# Mutations in a minibinder against sulfurtransferase TusD

The starting design was a 65-residue minibinder with three helices, modelled against sulfurtransferase TusD from Bowmanella.

Target sequence: MATFSILVTSAPFDTQGSNSALKFIQAALALGHSVKGVFFYQAGVNNASAWLTPPADELNLSVAWRALKAQGVELHVCSTAAARRGLLSEQDSQEQGYSGHNIQPPMTASGLGQFMEMLDVDRVVQF

Starting binder: QSIEAVQRGRDRPPDGTGPIVSPIKSEAVRQLMLEVVRFAIEADGDDPAARDLRALYDVVERQHV

Co-folded model of the target and the binder:
């Protein structure tokens, strides 16, 4: 058994990065390996939005990512990178005076400390 | 000590595109990852995502302990 952590920096829908990461994660889990978590960073933070609304006949990446939590995969989004790009947790939204938030459970707005903990695995893969 | 600094310490595909992976810790782990990536590729055939996964396979295959 090996342990993995996944860093996603690719924007959703504009590249294959999210699809590639999801396929890798599902393959690892299917073969009995452990995926500690996914950390969304840079342009990748848009994957974490609860408001992703693709056409009904397309894969909804928000649904696909969130389903991984039930398989024991942690879901973290860099709070600073997210806020810069218009994605806020409930707490961050309230601090800024907005009336809504698009980072919602099971996504967690997280910082560098959480990312550093995720590096304690056999392999880190960036998509 | 930024996330970008951690990213700079990883192996990359030759053309600078595609998945990036941390250095290997053991030959056994390298083989396990090759199995994972091969399984993911075979499930999808000619899916566009398979290009990224093939690039990842190539990076992992050439890594040294």
């Amino acid at each position: 058994m090996a342990t993995f952590s996944i860093l996603v920096t690719s924007a959703p829908f504009d590249t294959q990065g999210s699809n590639s990461a999801l396929k890798f994660i599902q393959a690892a889990l299917a073969l009995g390996h452990s995926v500690k978590g996914v950390f969304f960073y840079q342009a990748g933070v848009n994957n974490a939005s609860a408001w992703l609304t693709p056409p009904a006949d397309e894969l909804n990446l928000s649904v696909a990512w969130r389903a991984l939590k039930a398989q024991g995969v942690e879901l973290h989004v860099c709070s600073t990178a997210a806020a810069r790009r218009g994605l806020l947790s409930e707490q961050d939204s309230q601090e800024q005076g907005y009336s809504g938030h698009n980072i919602q459970p099971p996504m967690t707005a997280s910082g560098l400390g959480q990312f550093m903990e995720m590096l304690d695995v056999d392999r880190v893969v960036q998509f | 000590q930024s996330i970008e600094a951690v990213q700079r310490g990883r192996d990359r595909p030759p053309d600078g595109t595609g998945p990036i992976v941390s250095p290997i810790k053991s030959e056994a782990v390298r083989q396990l990852m090759l199995e994972v990536v091969r399984f993911a590729i075979e499930a999808d055939g000619d899916d566009p995502a398979a290009r990224d996964l093939r690039a990842l396979y190539d990076v992992v295959e050439r890594q040294h302990v």

The binder's first helix lay against target Y41 and F115, and the following loop made backbone hydrogen bonds to the target strand carrying V124 and Q126. The second helix covered a hydrophobic patch around target F24, and the third ran past target S20 and K23.

All structures and binding effects here came from prediction, not from laboratory measurement. Each mutant was built from and compared with the running best, initially the starting design.

## D52Y

Binder D52, in the third helix, touched and hydrogen-bonded to target S20. With D52Y, the predicted association seemed to hold. The tyrosine lost the hydrogen bond but lay against target Q16, G17, S20 and F127, so broader packing may have offset the loss. The mutation was not kept.

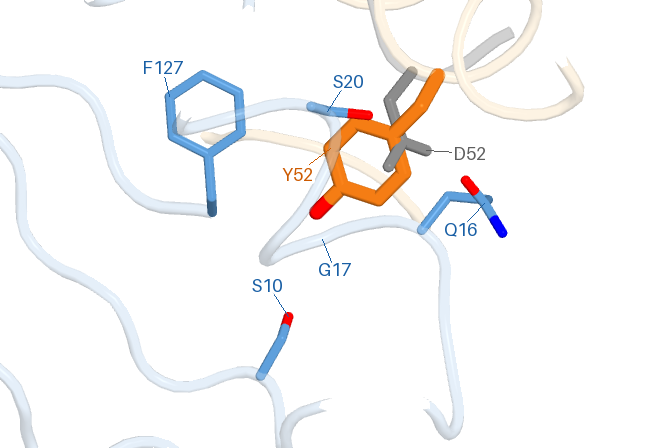
D52Y, with the old side chain gray, the new one orange, and target S10, Q16, G17, S20 and F127 blue. Dashes in these pictures mark polar contacts in a single prediction; the text goes by what most predictions agree on, which may be fewer bonds.

## K25E

Binder K25, in the loop, hydrogen-bonded to the backbone of target V121 and rested against D122. Carrying K25E, the binder formed a predicted interaction that matched that of the running best. The glutamate only grazed target D122, suggesting that the lysine's contacts contributed little. Lysine stayed.

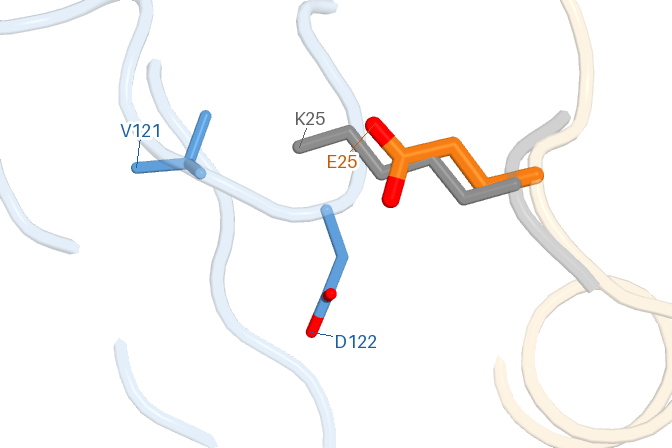
K25E beside target V121 and D122.

## Q63I

Near the binder's C-terminus, Q63 hydrogen-bonded to target R123. With Q63I, the binder was predicted to bind less strongly, and the mutation was dropped. Isoleucine's side chain cannot make that bond, a plausible cause, although the mutant could not be placed reliably on the target.

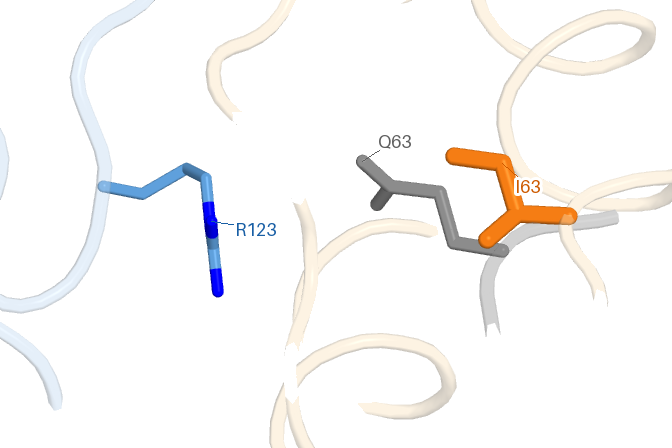
Q63I beside target R123.

## V29W

Binder V29, in the second helix, sat against target D122 and R123. For predicted binding, V29W was detrimental, so valine stayed. The modelled arrangement was too uncertain to supply new contacts, but the much larger indole may not have fitted.

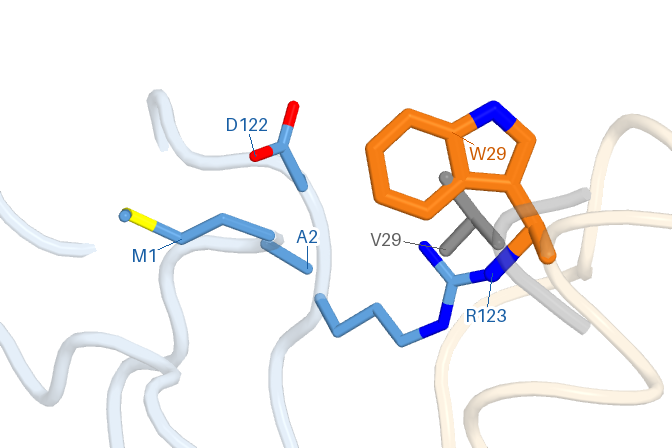
V29W with target M1, A2, D122 and R123.

## M33L

Binder M33, also in the second helix, nestled among target F4, F24, R123 and V125. With M33L, the computed association seemed to deteriorate, and methionine was retained. No dependable geometry emerged. Leucine is also hydrophobic, so its shorter, branched shape may have been the problem.

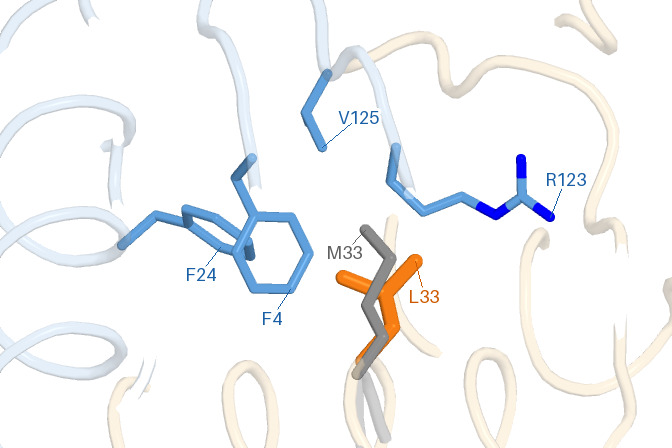
M33L with target F4, F24, R123 and V125.

## P19L

Binder P19, in the loop, leaned on target F127. Carrying P19L, the binder was predicted to engage the target about as well as the running best. Leucine gave up that contact but made a backbone hydrogen bond with target Q126, perhaps an even trade. Proline stayed.

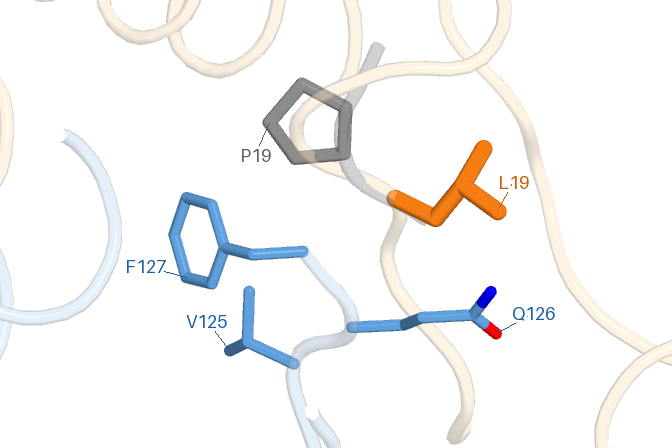
P19L near target V125, Q126 and F127.

## I24P

Binder I24, further along the loop, packed against target R123. Given I24P, the binder was predicted to bind far more strongly, and this mutant became the running best. Proline touched the same residue, so the contacts alone did not explain the gain. Its ring restricts the backbone and may have held the loop in a shape suited to the target strand.

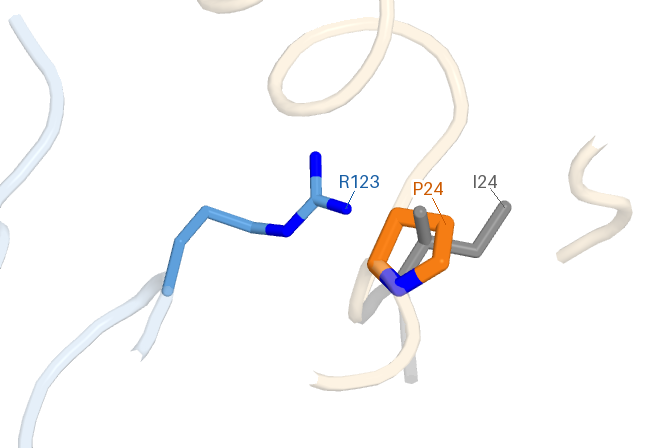
I24P beside target R123.

## E4Y

In the running best, E4 of the binder's first helix touched and hydrogen-bonded to target Y41. As far as predicted binding went, E4Y was neutral, and it was not kept. Tyrosine found no stable partner, and binder I3, V6 and Q7 lost contacts with target F39, F115 and L7, respectively. Why these losses cost so little was unclear.

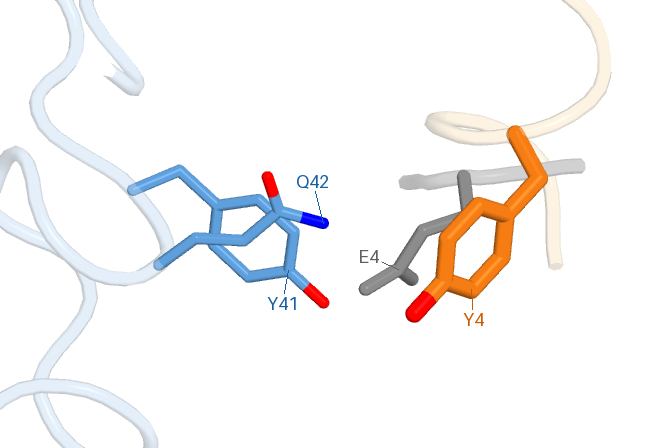
E4Y near target Y41 and Q42.

## S22W

Binder S22, in the loop, made backbone hydrogen bonds to target R123 and V124. It also packed against V124, with its hydroxyl bonded to that residue's backbone. With S22W, the modelled association seemed to deteriorate sharply, so serine stayed. Tryptophan kept the backbone bonds and touched target L119 and V124, but the added packing apparently could not replace the hydroxyl's bond.

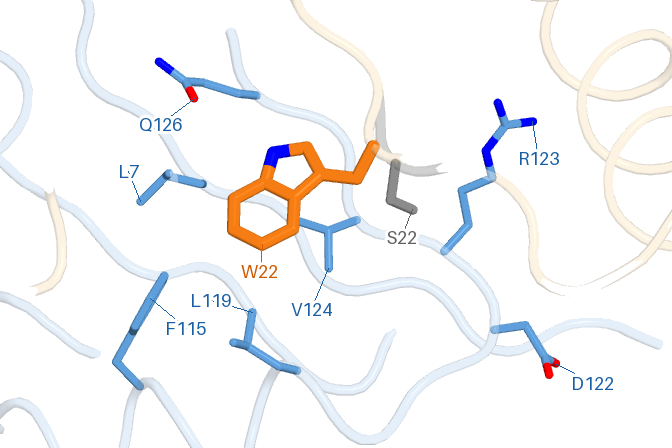
S22W with target L7, F115, L119, D122, R123, V124 and Q126.

## P24D

The binder's recently introduced P24 rested against target R123. Carrying P24D, the binder formed a predicted interaction far weaker than that of the running best, and proline remained. Aspartate did form a salt bridge with target R123. That proline outdid both a hydrophobic residue and a complementary charge suggested that backbone shape mattered most here.

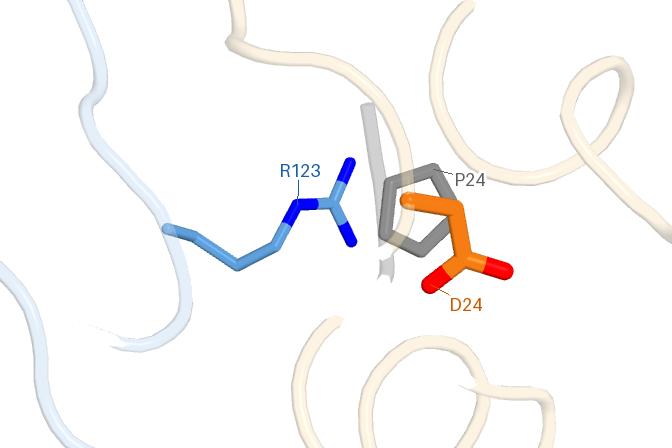
P24D beside target R123.

## I20A

Binder I20, in the loop, met target Q126 through both packing and a backbone hydrogen bond. With I20A, the binder was expected to bind more strongly, and the mutation joined I24P in the running best. Alanine kept only the backbone bond, while binder Q7 gained a hydrogen bond to target Q42 and binder R10 settled against target Q126. The smaller side chain may have made room for these neighbours.

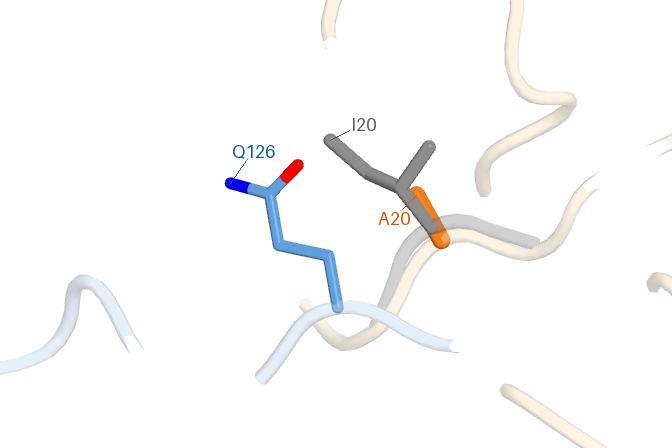
I20A beside target Q126.

## S22M

Binder S22 still bonded to target R123 and V124, with its hydroxyl reaching the V124 backbone. For predicted binding, S22M was detrimental, and it was dropped. Like tryptophan, methionine preserved the backbone bonds and packing on target V124 but lost the side-chain bond. Both results pointed to a preference for a small residue with a hydroxyl.

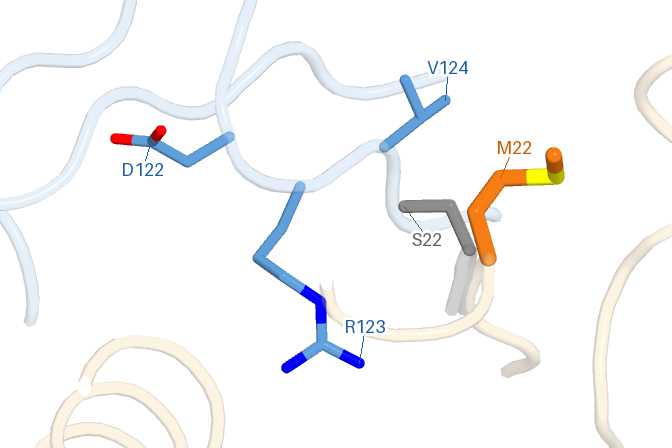
S22M with target D122, R123 and V124.

## K25R

By this stage, binder K25 only brushed target V121. With K25R, the predicted association seemed to hold, and lysine stayed. Arginine hydrogen-bonded to the backbone of target V121 and lay against D122. Taken with K25E, this suggested that neither charge nor these contacts mattered much here.

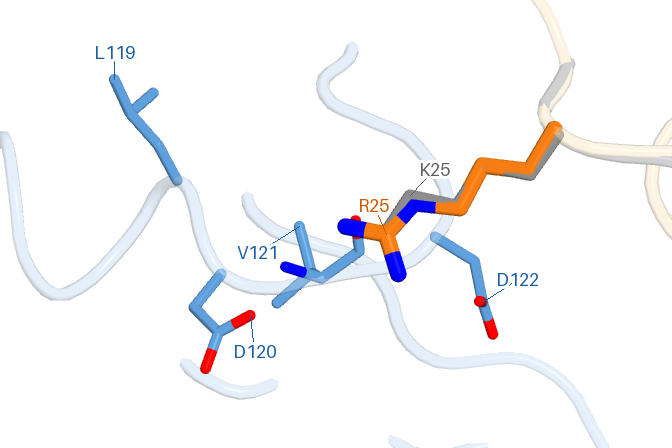
K25R near target L119, D120, V121 and D122.

## F39V

Binder F39, in the second helix, covered target A27, A30 and L31. Carrying F39V, the binder roughly matched the running best in predicted binding, and the mutation was not kept. Valine still reached target A27 and L31. Changes elsewhere may have balanced out: binder E35 gained a contact with target L31, for example, while binder R10 lost its hold on target Q126.

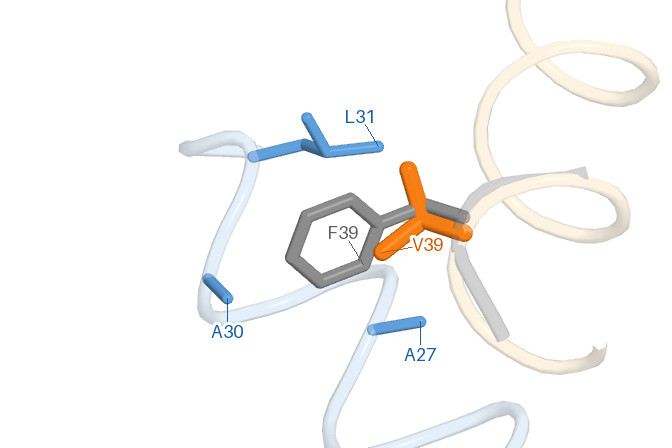
F39V with target A27, A30 and L31.

## P19N

Binder P19 still lay against target F127. Given P19N, the binder was predicted to bind less strongly, so proline remained. Asparagine also touched target F127, while binder D52 lost its packing on target S20 and binder L53 gained it. The contacts offered no clear cause, though the tolerance of leucine suggested that a nonpolar side chain suited this position better.

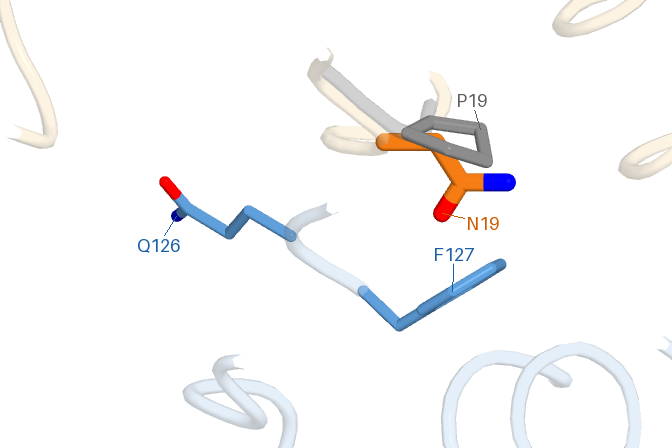
P19N near target Q126 and F127.

## F39A

Binder F39, still spanning target A27, A30 and L31, was next cut back to alanine. As far as computed binding went, F39A was neutral, and it was not carried forward. Alanine made only glancing contact with target A27 and L31. As with valine, the aromatic ring appeared dispensable.

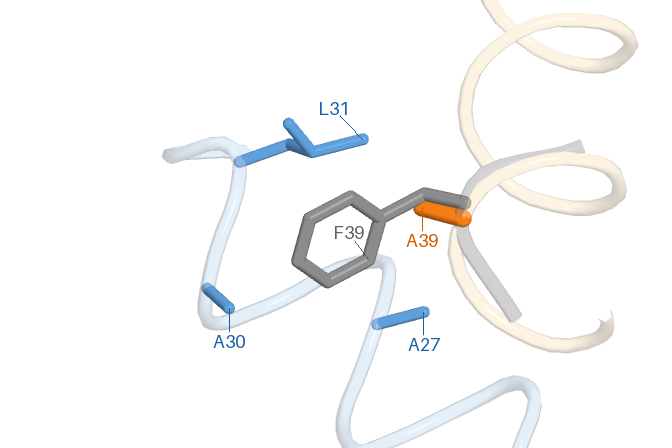
F39A with target A27, A30 and L31.

## R10L

Binder R10, in the loop after the first helix, touched target V124 and Q126 and hydrogen-bonded to the latter. With R10L, the predicted association seemed to improve greatly, making this the running best. Leucine packed against target Q126, and binder R12 now supplied a hydrogen bond to it. A compact nonpolar side chain may have been easier to bury there than a charged one.

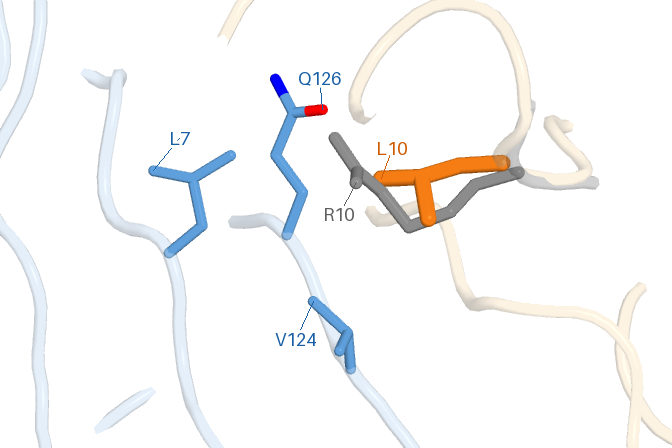
R10L with target L7, V124 and Q126.

## R10L+I20A+I24P

The overall best design carried R10L+I20A+I24P and was predicted to bind far better than the start, with a confidently modelled interface.

Final binder: QSIEAVQRGLDRPPDGTGPAVSPPKSEAVRQLMLEVVRFAIEADGDDPAARDLRALYDVVERQHV

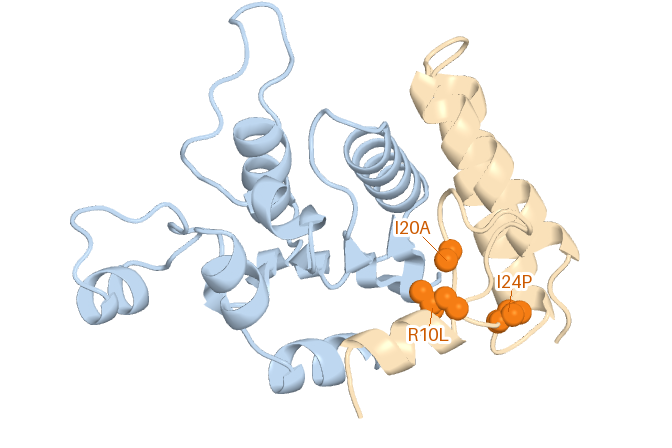
The final complex, with the target pale blue, the binder pale orange, and the side chains of R10L+I20A+I24P as orange spheres.

## What TusD wanted from a binder

The predictions favored a binder loop fitted closely to the target strand from R123 to F127. In that loop they preferred leucine at 10, a small alanine at 20, serine's hydroxyl at 22 and a rigid proline at 24, with proline or leucine at 19. Elsewhere they favored keeping binder V29 compact, M33 in the hydrophobic patch around target F24, and Q63 able to hydrogen-bond to target R123, although each rested on one mutant of uncertain structure.

Binder positions 4, 25, 39 and 52 tolerated the replacements tried. Binder V36 on the hydrophobic patch, and D44 and D47 in salt bridges with target K23, persisted in the interface but went untested. The predictions argued against bulk at binder positions 22 and 29, asparagine at 19, aspartate at 24, leucine at 33 and isoleucine at 63.